# Mutating an antibody Fv against a snake SH3 domain-binding glutamic acid-rich-like protein

Target sequence: MVIKVFVATSSGSTAIKKKQQEVVGFLEANKIDFKEMDIACDEDNRKWMRENVPGEKKPQNGIPLPPQIFNEEQYCGDFDSFFCAKEENYIYSFLGLAPPPGSMV

Starting Fv: VH: QVQLQQSGPELVRPGVSVKISCKGSGYKFKLYLMHWVKQSHAESLEWIGVIYTNSGKTNYNQKFKDKATMTVDISSSTAYLELARLTSEDSAIYYCARQITPTSPFDYWGQGTLVTVSS VL: DIVMTQTPKFLLVSAGDKVTITCKASQSIRRRLTWYQQKPGQSPKLLIYYASKRHTGVPDRFTGSGYGTDFTFTISTVQAEDLAVYFCQQLAAEPLTFGGGTKVEIK

Folding the sequences together gives this model.
């Protein structure tokens, strides 16, 4: 299973850049296999992301902001969901992954 | 406007199989997960399993692994639960329930399908 | 499996009373706890998720709290239409498991 993180590699927003780096940095530090999906310059990735975030998870204007996290085609969440899962120690469940050996969730 | 419409009640003899349907409408069916839950009596709910509608991937409660088979038909926006080799212990109301993400609650439930196994 | 022990099993109350229902998990589920309401002849309805967040459209009289293993669900001023069985459910580990339910009856 491959985690996909949709990011805007050329975002002008410092807040978005920091959120993206926090997600990617966490995945790297924990040796979780993932692929970055750029939405700034790749129209197909941008369209796919917008079509595959569930309606209840979209903002009122319908345009979800990066980062957006998927396991293959299954939506996991945005930065706020990721942060909650990390702080509450259920990040592997959030990513739809089996916990590492010796982890209880 | 989200609705999960289940098939009607089943009265069956022991030893046969039954297939229950759950049609989702008012949302993009393939983006959401579907769960099945058994209610044997008013205060007994048991999780049967989950199916990932986009892939057909399933995770079963081990208790139901040899009893239940979950499938989906994306083109008709319908999830199915098949129960094999029915006994009186399988008599229950069976619900489908929708989940937005693997960590989300069940936000919509079908109306339930009563299965009665008579001898 | 994570066992969810729900108490009390039964409550007979008057309209306006405070209802308190407890769920205890056999191991920590942190905040991964959901509360459902099942009125007679109906399917379950989501009330509270993530231990304390109200689902859209759920009245303020319904609240949840807790962390870890001990969780509380409260109806601050019970109304006649609150006659139901209430269930907790843990979503921390598969198999997902439910509490045994609490039947609330109104005098």
């Amino acid at each position: 299973m491959v985690i996909k993180v949709f990011v805007a590699t050329s975002s002008g927003s410092t807040a978005i850049k920091k959120k993206q780096q926090e997600v990617v940095g966490f995945l790297e530090a924990n040796k979780i296999d993932f692929k970055e999906m750029d939405i700034a310059c790749d129209e197909d990735n941008r369209k796919w992301m917008r079509e595959n975030v569930p309606g209840e998870k979209k903002p009122q204007n319908g345009i979800p902001l990066p980062p957006q996290i998927f396991n293959e085609e299954q939506y996991c969440g945005d930065f706020d969901s990721f942060f909650c899962a990390k702080e509450e120690n259920y990040i592997y469940s959030f990513l739809g992954l089996a916990p590492p050996p010796g982890s209880m969730v | 406007q989200v609705q999960l419409q289940q098939s009607g009640p089943e009265l069956v003899r022991p030893g046969v199989s039954v297939k229950i349907s759950c049609k989702g409408s008012g949302y993009k069916f393939k983006l959401y997960l579907m769960h099945w839950v058994k209610q044997s009596h008013a205060e007994s709910l048991e999780w049967i399993g989950v199916i990932y509608t986009n892939s057909g991937k399933t995770n079963y409660n081990q208790k139901f692994k040899d009893k239940a088979t979950m499938t989906v038909d994306i083109s008709s926006s319908t999830a199915y639960l098949e129960l094999a080799r029915l006994t009186s212990e399988d008599s229950a109301i069976y619900y489908c329930a929708r989940q937005i993400t693997p960590t989300s609650p069940f936000d919509y439930w079908g109306q339930g399908t009563l299965v009665t196994v008579s001898s | 499996d994570i066992v969810m022990t729900q108490t009390p099993k039964f409550l007979l109350v008057s309209a306006g009373d405070k209802v308190t229902i407890t769920c205890k998990a056999s191991q920590s589920i942190r905040r991964r706890l959901t509360w459902y309401q099942q009125k007679p002849g109906q399917s379950p309805k989501l009330l509270i998720y993530y231990a304390s967040k109200r689902h859209t459209g759920v009245p303020d009289r319904f609240t949840g709290s807790g962390y870890g293993t001990d969780f509380t669900f409260t109806i601050s001023t019970v109304q006649a239409e609150d006659l139901a069985v209430y269930f907790c459910q843990q979503l921390a580990a598969e198999p997902l498991t439910f509490g045994g339910g609490t039947k609330v009856e109104i005098k």

The site ran from target N52 to K57, across the strand residues Q74 and Y75, to a helical patch around E88, Y90 and S93. The heavy chain (HC) covered most of it, while the light chain (LC) lay over E88 and Y90. Residues without an HC or LC label belong to the target, and numbering is sequential along each chain.

All structures and binding effects here were computed, so experiments might show something different.

## Round 1: HC Y52D and HC I100P

The predicted affinity with HC Y52D and I100P trailed far behind that of the starting lead. HC Y52 had rested on Q74, and HC I100 on P54, E56 and K57. The variant could not be placed reliably. Lost packing surface or a proline-constrained CDR-H3 may have contributed.

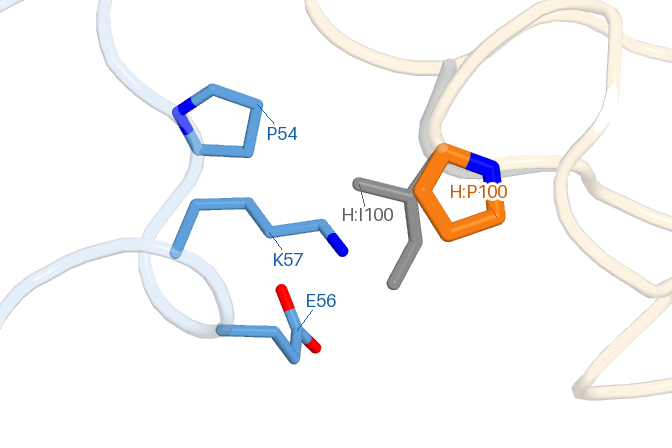
HC I100P overlaid on the earlier pose near P54, E56 and K57, with the old side chain gray, the new one orange and target residues blue. In every panel, a dashed line is a polar contact in that particular model; a bond that most other predictions lack is treated as absent in the text.

## Round 2: HC Y52F and LC Q27F

Against the current lead, HC Y52F with LC Q27F likely lost on binding by a wide margin. HC Y52 had packed against Q74, while LC Q27 only grazed M104. No dependable complex emerged, and these contacts did not explain so large a drop.

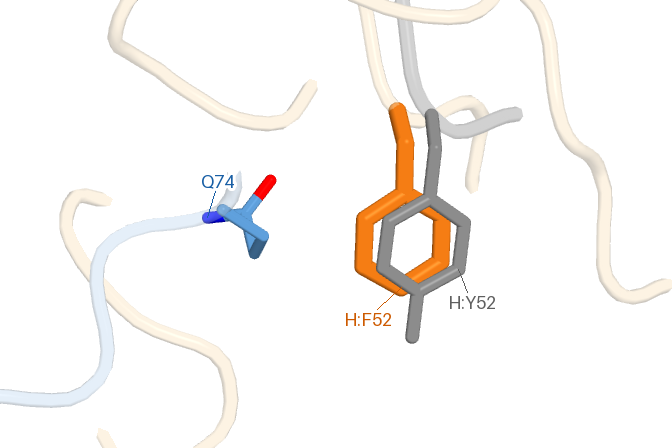
HC Y52F beside Q74.

## Round 3: HC P102Y, LC R30G and LC R31K

Carrying HC P102Y, LC R30G and LC R31K, the Fv was predicted to bind better and became the current lead. HC P102 had touched only Q74, whereas the tyrosine also reached N71, C76, L95 and G96. LC R30G gave up contacts with E88 and N89, LC R31K preserved the salt bridge to E88, and HC Y52 left Q74. The ring's broader packing plausibly outweighed the losses, although no mutation was tested alone.

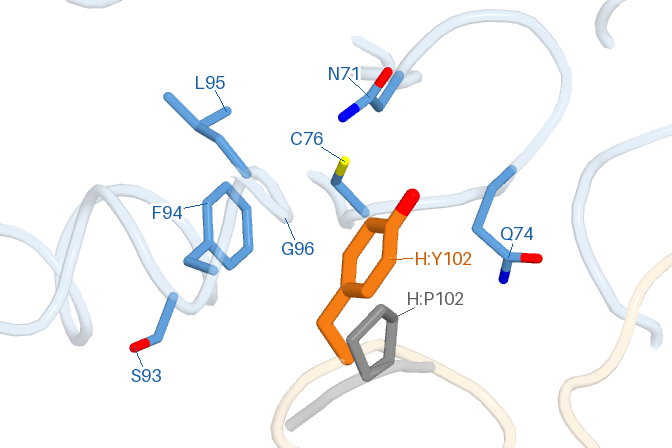
HC P102Y among N71, Q74, C76, S93, F94, L95 and G96.

## Round 4: HC R98K and LC K31Y

The modelled affinity with HC R98K and LC K31Y fell far below the current lead's. HC R98 had formed a salt bridge with E56, and LC K31 another with E88. The variant's pose was uncertain. Shortening one cation and removing the other may have disrupted both pairings.

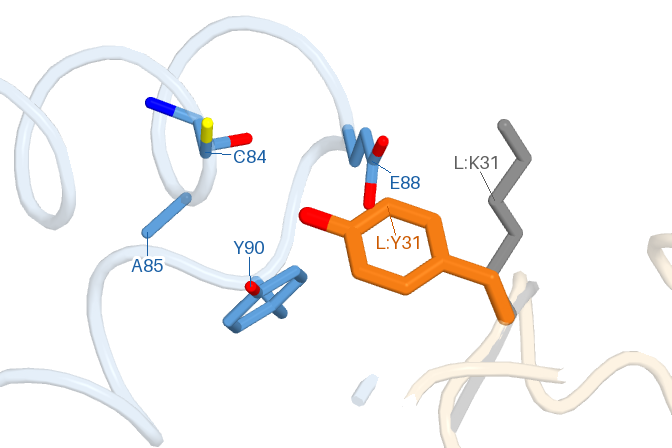
LC K31Y overlaid on the earlier pose near C84, A85, E88 and Y90.

## Round 5: HC Y32D, HC L33G and LC Y50Q

HC Y32D, HC L33G and LC Y50Q together likely lost heavily to the current lead on binding. HC Y32 had packed on P54 and E56 and hydrogen-bonded to E56 and the G55 backbone. HC L33 had met Q74, and LC Y50 brushed Y90. With no reliable pose, lost packing and a carboxylate near E56 remained only possible causes.

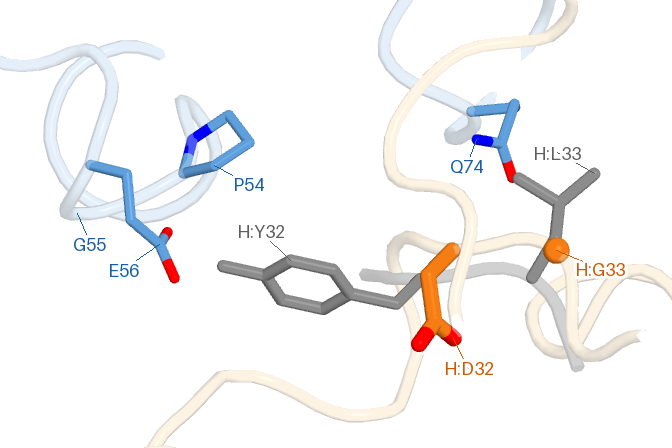
HC Y32D and L33G with P54, G55, E56 and Q74.

## Round 6: HC K28N, HC Y32M and LC R32F

With HC K28N, HC Y32M and LC R32F, the Fv was expected to bind much worse than the current lead. The original side chains had all made hydrogen bonds: HC K28 to the E51 backbone, HC Y32 to G55 and E56, and LC R32 to S93. The binding mode was unresolved, but methionine and phenylalanine could not have supplied such bonds.

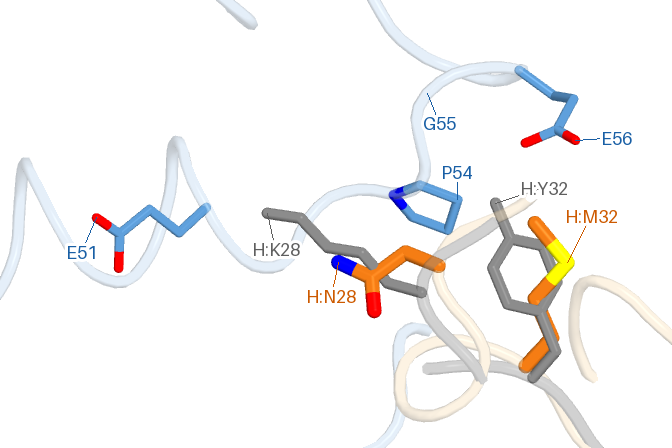
HC Y32M and K28N with E51, P54, G55 and E56.

## Round 7: HC T103H

The predicted affinity conferred by HC T103H trailed the current lead's by a long way. The threonine had sat against Y90 and S93, and the histidine variant found no trustworthy pose. A ring may have been a poor fit where a compact, branched side chain had packed.

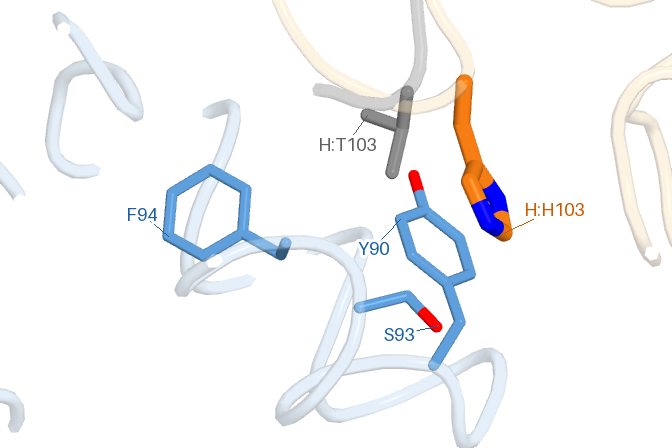
HC T103H near Y90, S93 and F94.

## Round 8: HC T101S

Against the current lead, HC T101S likely lost badly on binding. Serine kept the Y75 contact and added packing and a backbone hydrogen bond with C76. HC I100 gained contact with Y75 but lost its backbone hydrogen bond to Q74. The contacts hardly explained the drop; threonine's branching may have helped hold the loop's shape.

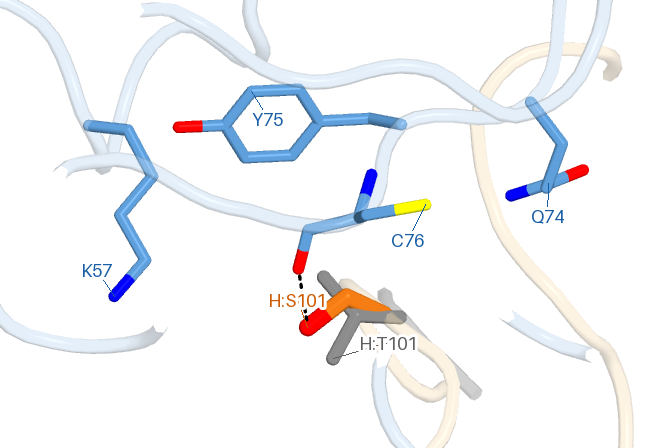
HC T101S with K57, Q74, Y75 and C76.

## Round 9: HC L33I and HC S104T

Carrying HC L33I and S104T, the Fv bound better in the model and took over as the current lead. Isoleucine packed on Q74 as leucine had, and HC T104 skimmed K57, where serine had made no lasting contact. HC N54 gained a hydrogen bond to Q74 as HC I100 lost its own. Either new beta-branched residue could have adjusted the loops favorably.

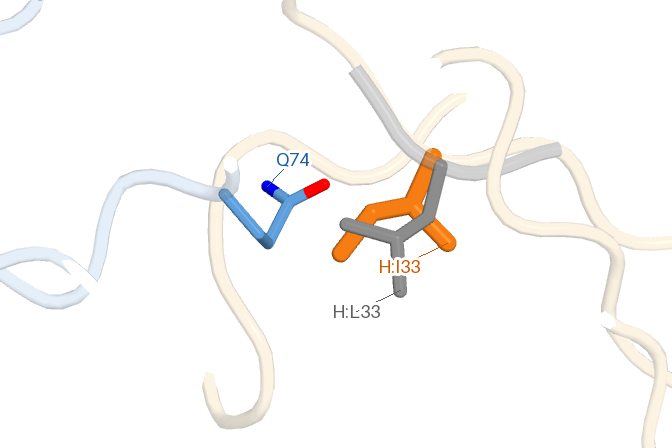
HC L33I beside Q74.

## Round 10: HC T53P

The predicted affinity conferred by HC T53P exceeded that of the current lead, which it replaced. Neither residue held a steady contact with the target. Elsewhere, LC R32 gained a hydrogen bond to S93, and HC K28 came near the like-charged K58. The benefit was presumably indirect, perhaps through a stiffer CDR-H2.

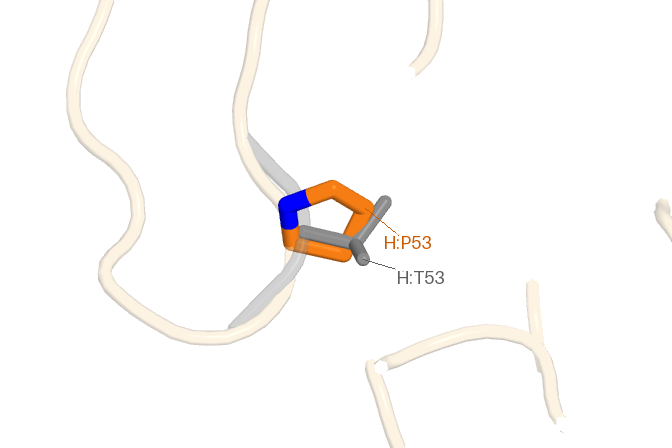
HC T53P, with no target residue close enough to be drawn.

## Round 11: HC T103F and LC R32M

Against the current lead, HC T103F with LC R32M likely lost on binding. HC F103 retained S93 but no longer packed on Y90. LC M32 stayed against Y90 without arginine's hydrogen bond to S93. Either loss could have outweighed the added hydrophobicity.

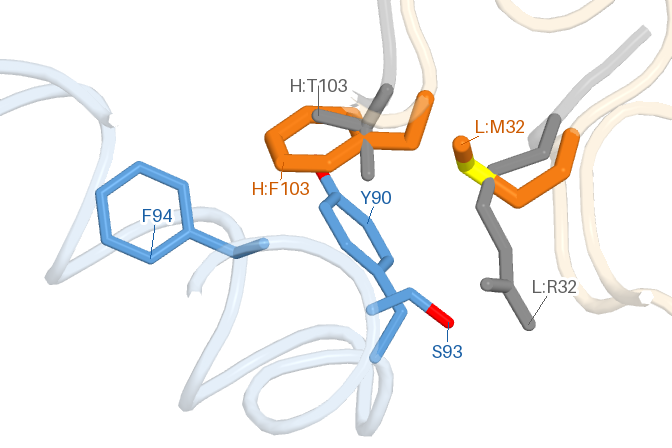
HC T103F and LC R32M with Y90, S93 and F94.

## Round 12: HC Y52N, HC T103R and LC A92M

Carrying HC Y52N, HC T103R and LC A92M, the Fv was predicted to bind far worse than the current lead. HC Y52 had lain against Q74, HC T103 against Y90 and S93, and LC A92 at the edge of S93. No convincing complex formed. Two longer side chains near S93 may have crowded it, though the lost tyrosine could also have mattered.

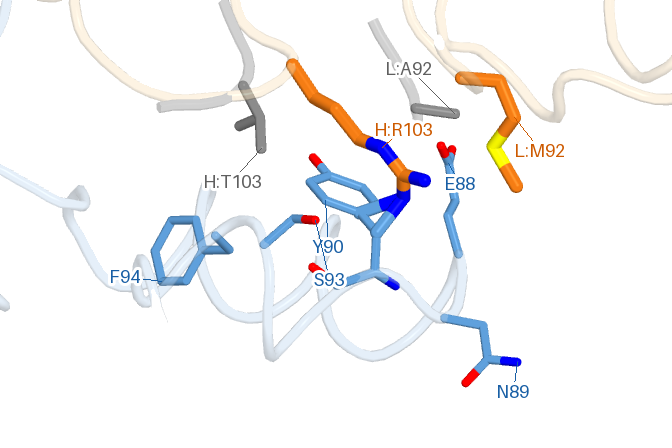
HC T103R and LC A92M with E88, N89, Y90, S93 and F94.

## Round 13: HC Y32F

The computed affinity conferred by HC Y32F fell well short of the current lead's. The ring still packed on P54 and E56, but the hydrogen bonds to E56 and the G55 backbone vanished. Since only a hydroxyl had been removed, those bonds appeared central to this position.

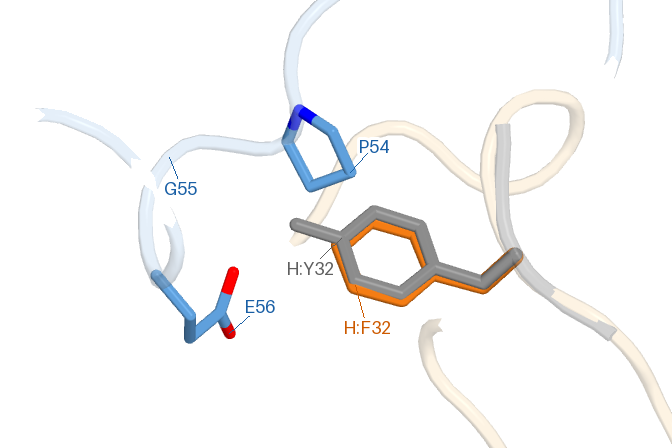
HC Y32F with P54, G55 and E56.

## Round 14: HC R98Q

HC R98Q likely lost to the current lead on binding by a large margin. Glutamine made no stable target contact in place of the E56 salt bridge, and HC I100 slipped off K57. HC D107 no longer sat near the like-charged E56, but that relief apparently could not replace the ion pair.

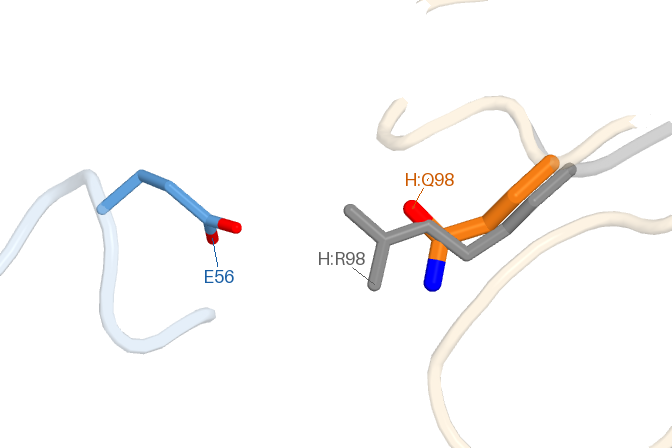
HC R98Q near E56.

## Round 15: HC L31F

With HC L31F, the Fv was expected to bind worse than the current lead. Both residues packed on N52, but the backbone hydrogen bond from this position to Q74 was lost. The larger ring may have nudged CDR-H1 out of place.

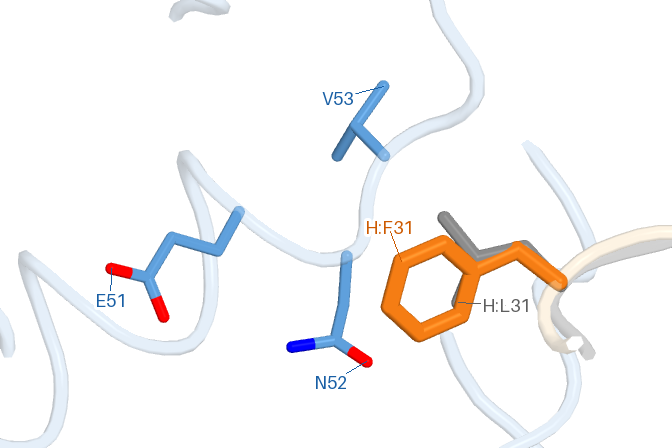
HC L31F with E51, N52 and V53.

## Round 16: HC Y32F and HC N54S

The predicted affinity with HC Y32F and N54S lay far below the current lead's. HC F32 kept only its P54 contact. HC S54 just brushed E73, losing asparagine's packing there and its hydrogen bond to Q74. HC K30 gained a salt bridge to E73, while LC R32 lost its bond to S93. HC Y32F had been very costly alone, so the serine's share was unclear.

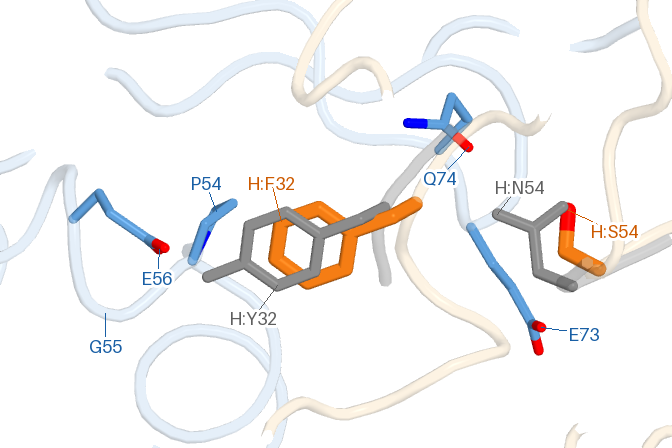
HC Y32F and N54S with P54, G55, E56, E73 and Q74.

## Round 17: HC N54D

Against the current lead, HC N54D likely lost heavily on binding. Asparagine had packed on E73 and hydrogen-bonded to Q74, and the aspartate variant could not be positioned with confidence. It kept the shape but exchanged a hydrogen-bond donor for a negative charge, which E73 probably repelled.

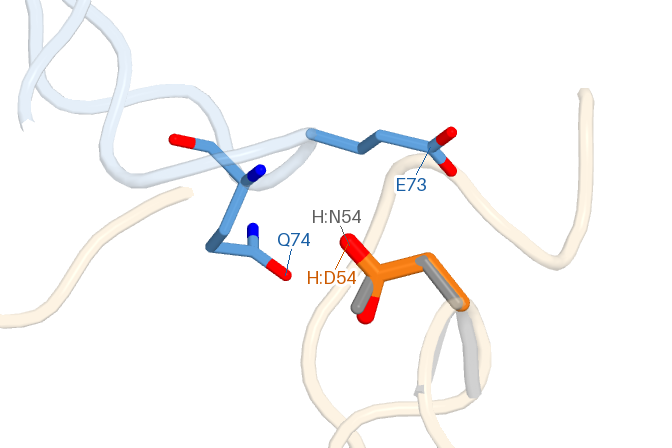
HC N54D overlaid on the earlier pose near E73 and Q74.

## Round 18: HC L31N and HC T101N

Carrying HC L31N and T101N, the Fv was modelled to bind much worse than the current lead. HC N31 stayed on N52 and traded the Q74 hydrogen bond for one to the E51 backbone. HC N101 kept Y75 and C76 and bonded to the C76 backbone, while HC T103 gained F94. As with HC T101S, the added bond to C76 came with no predicted improvement.

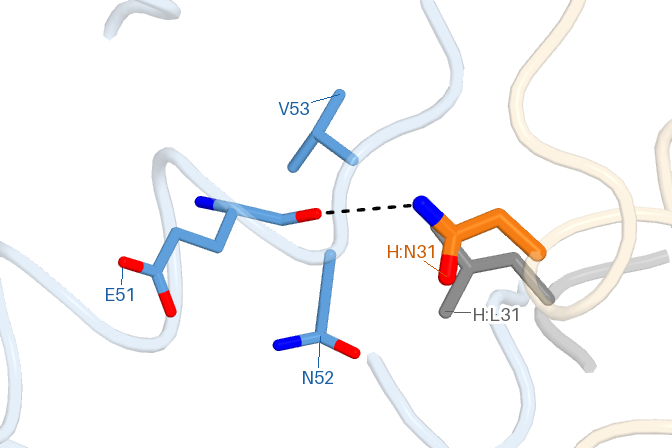
HC L31N with E51, N52 and V53.

## The best design

The round 10 design finished best, with a confidently modelled interface and predicted binding far better than the start. It carried HC L33I, T53P, P102Y and S104T, plus LC R30G and R31K.

Final Fv: VH: QVQLQQSGPELVRPGVSVKISCKGSGYKFKLYIMHWVKQSHAESLEWIGVIYPNSGKTNYNQKFKDKATMTVDISSSTAYLELARLTSEDSAIYYCARQITYTTPFDYWGQGTLVTVSS VL: DIVMTQTPKFLLVSAGDKVTITCKASQSIGKRLTWYQQKPGQSPKLLIYYASKRHTGVPDRFTGSGYGTDFTFTISTVQAEDLAVYFCQQLAAEPLTFGGGTKVEIK

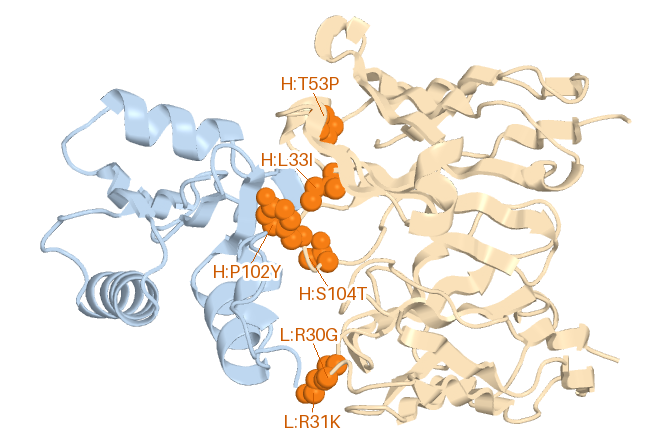
The final complex, with the target pale blue, the Fv pale orange and side chains differing from the start as orange spheres.

## What the predictions favored

The clearest requirements centered on E56. The predictions favored tyrosine at HC 32, with its hydroxyl available to G55 and E56, and arginine at HC 98 for the salt bridge. HC I100 packed alongside them.

Around Q74, the best design spread HC Y102 from N71 to L95 and G96 and placed HC I33 and Y52 against the glutamine, though none was tested alone. Single mutations supported leucine over phenylalanine at HC 31, a neutral amide at HC 54, and proline at HC 53 just behind the interface.

Compact threonines were preferred at HC 101, against Y75 and C76, and at HC 103, against Y90 and S93. LC R32 also contacted the latter pair, though its own contribution was not isolated.

The predictions argued against a carboxylate beside E73, bulk at HC 103, removing either polar partner of E56, and giving up HC T101 for an extra hydrogen bond.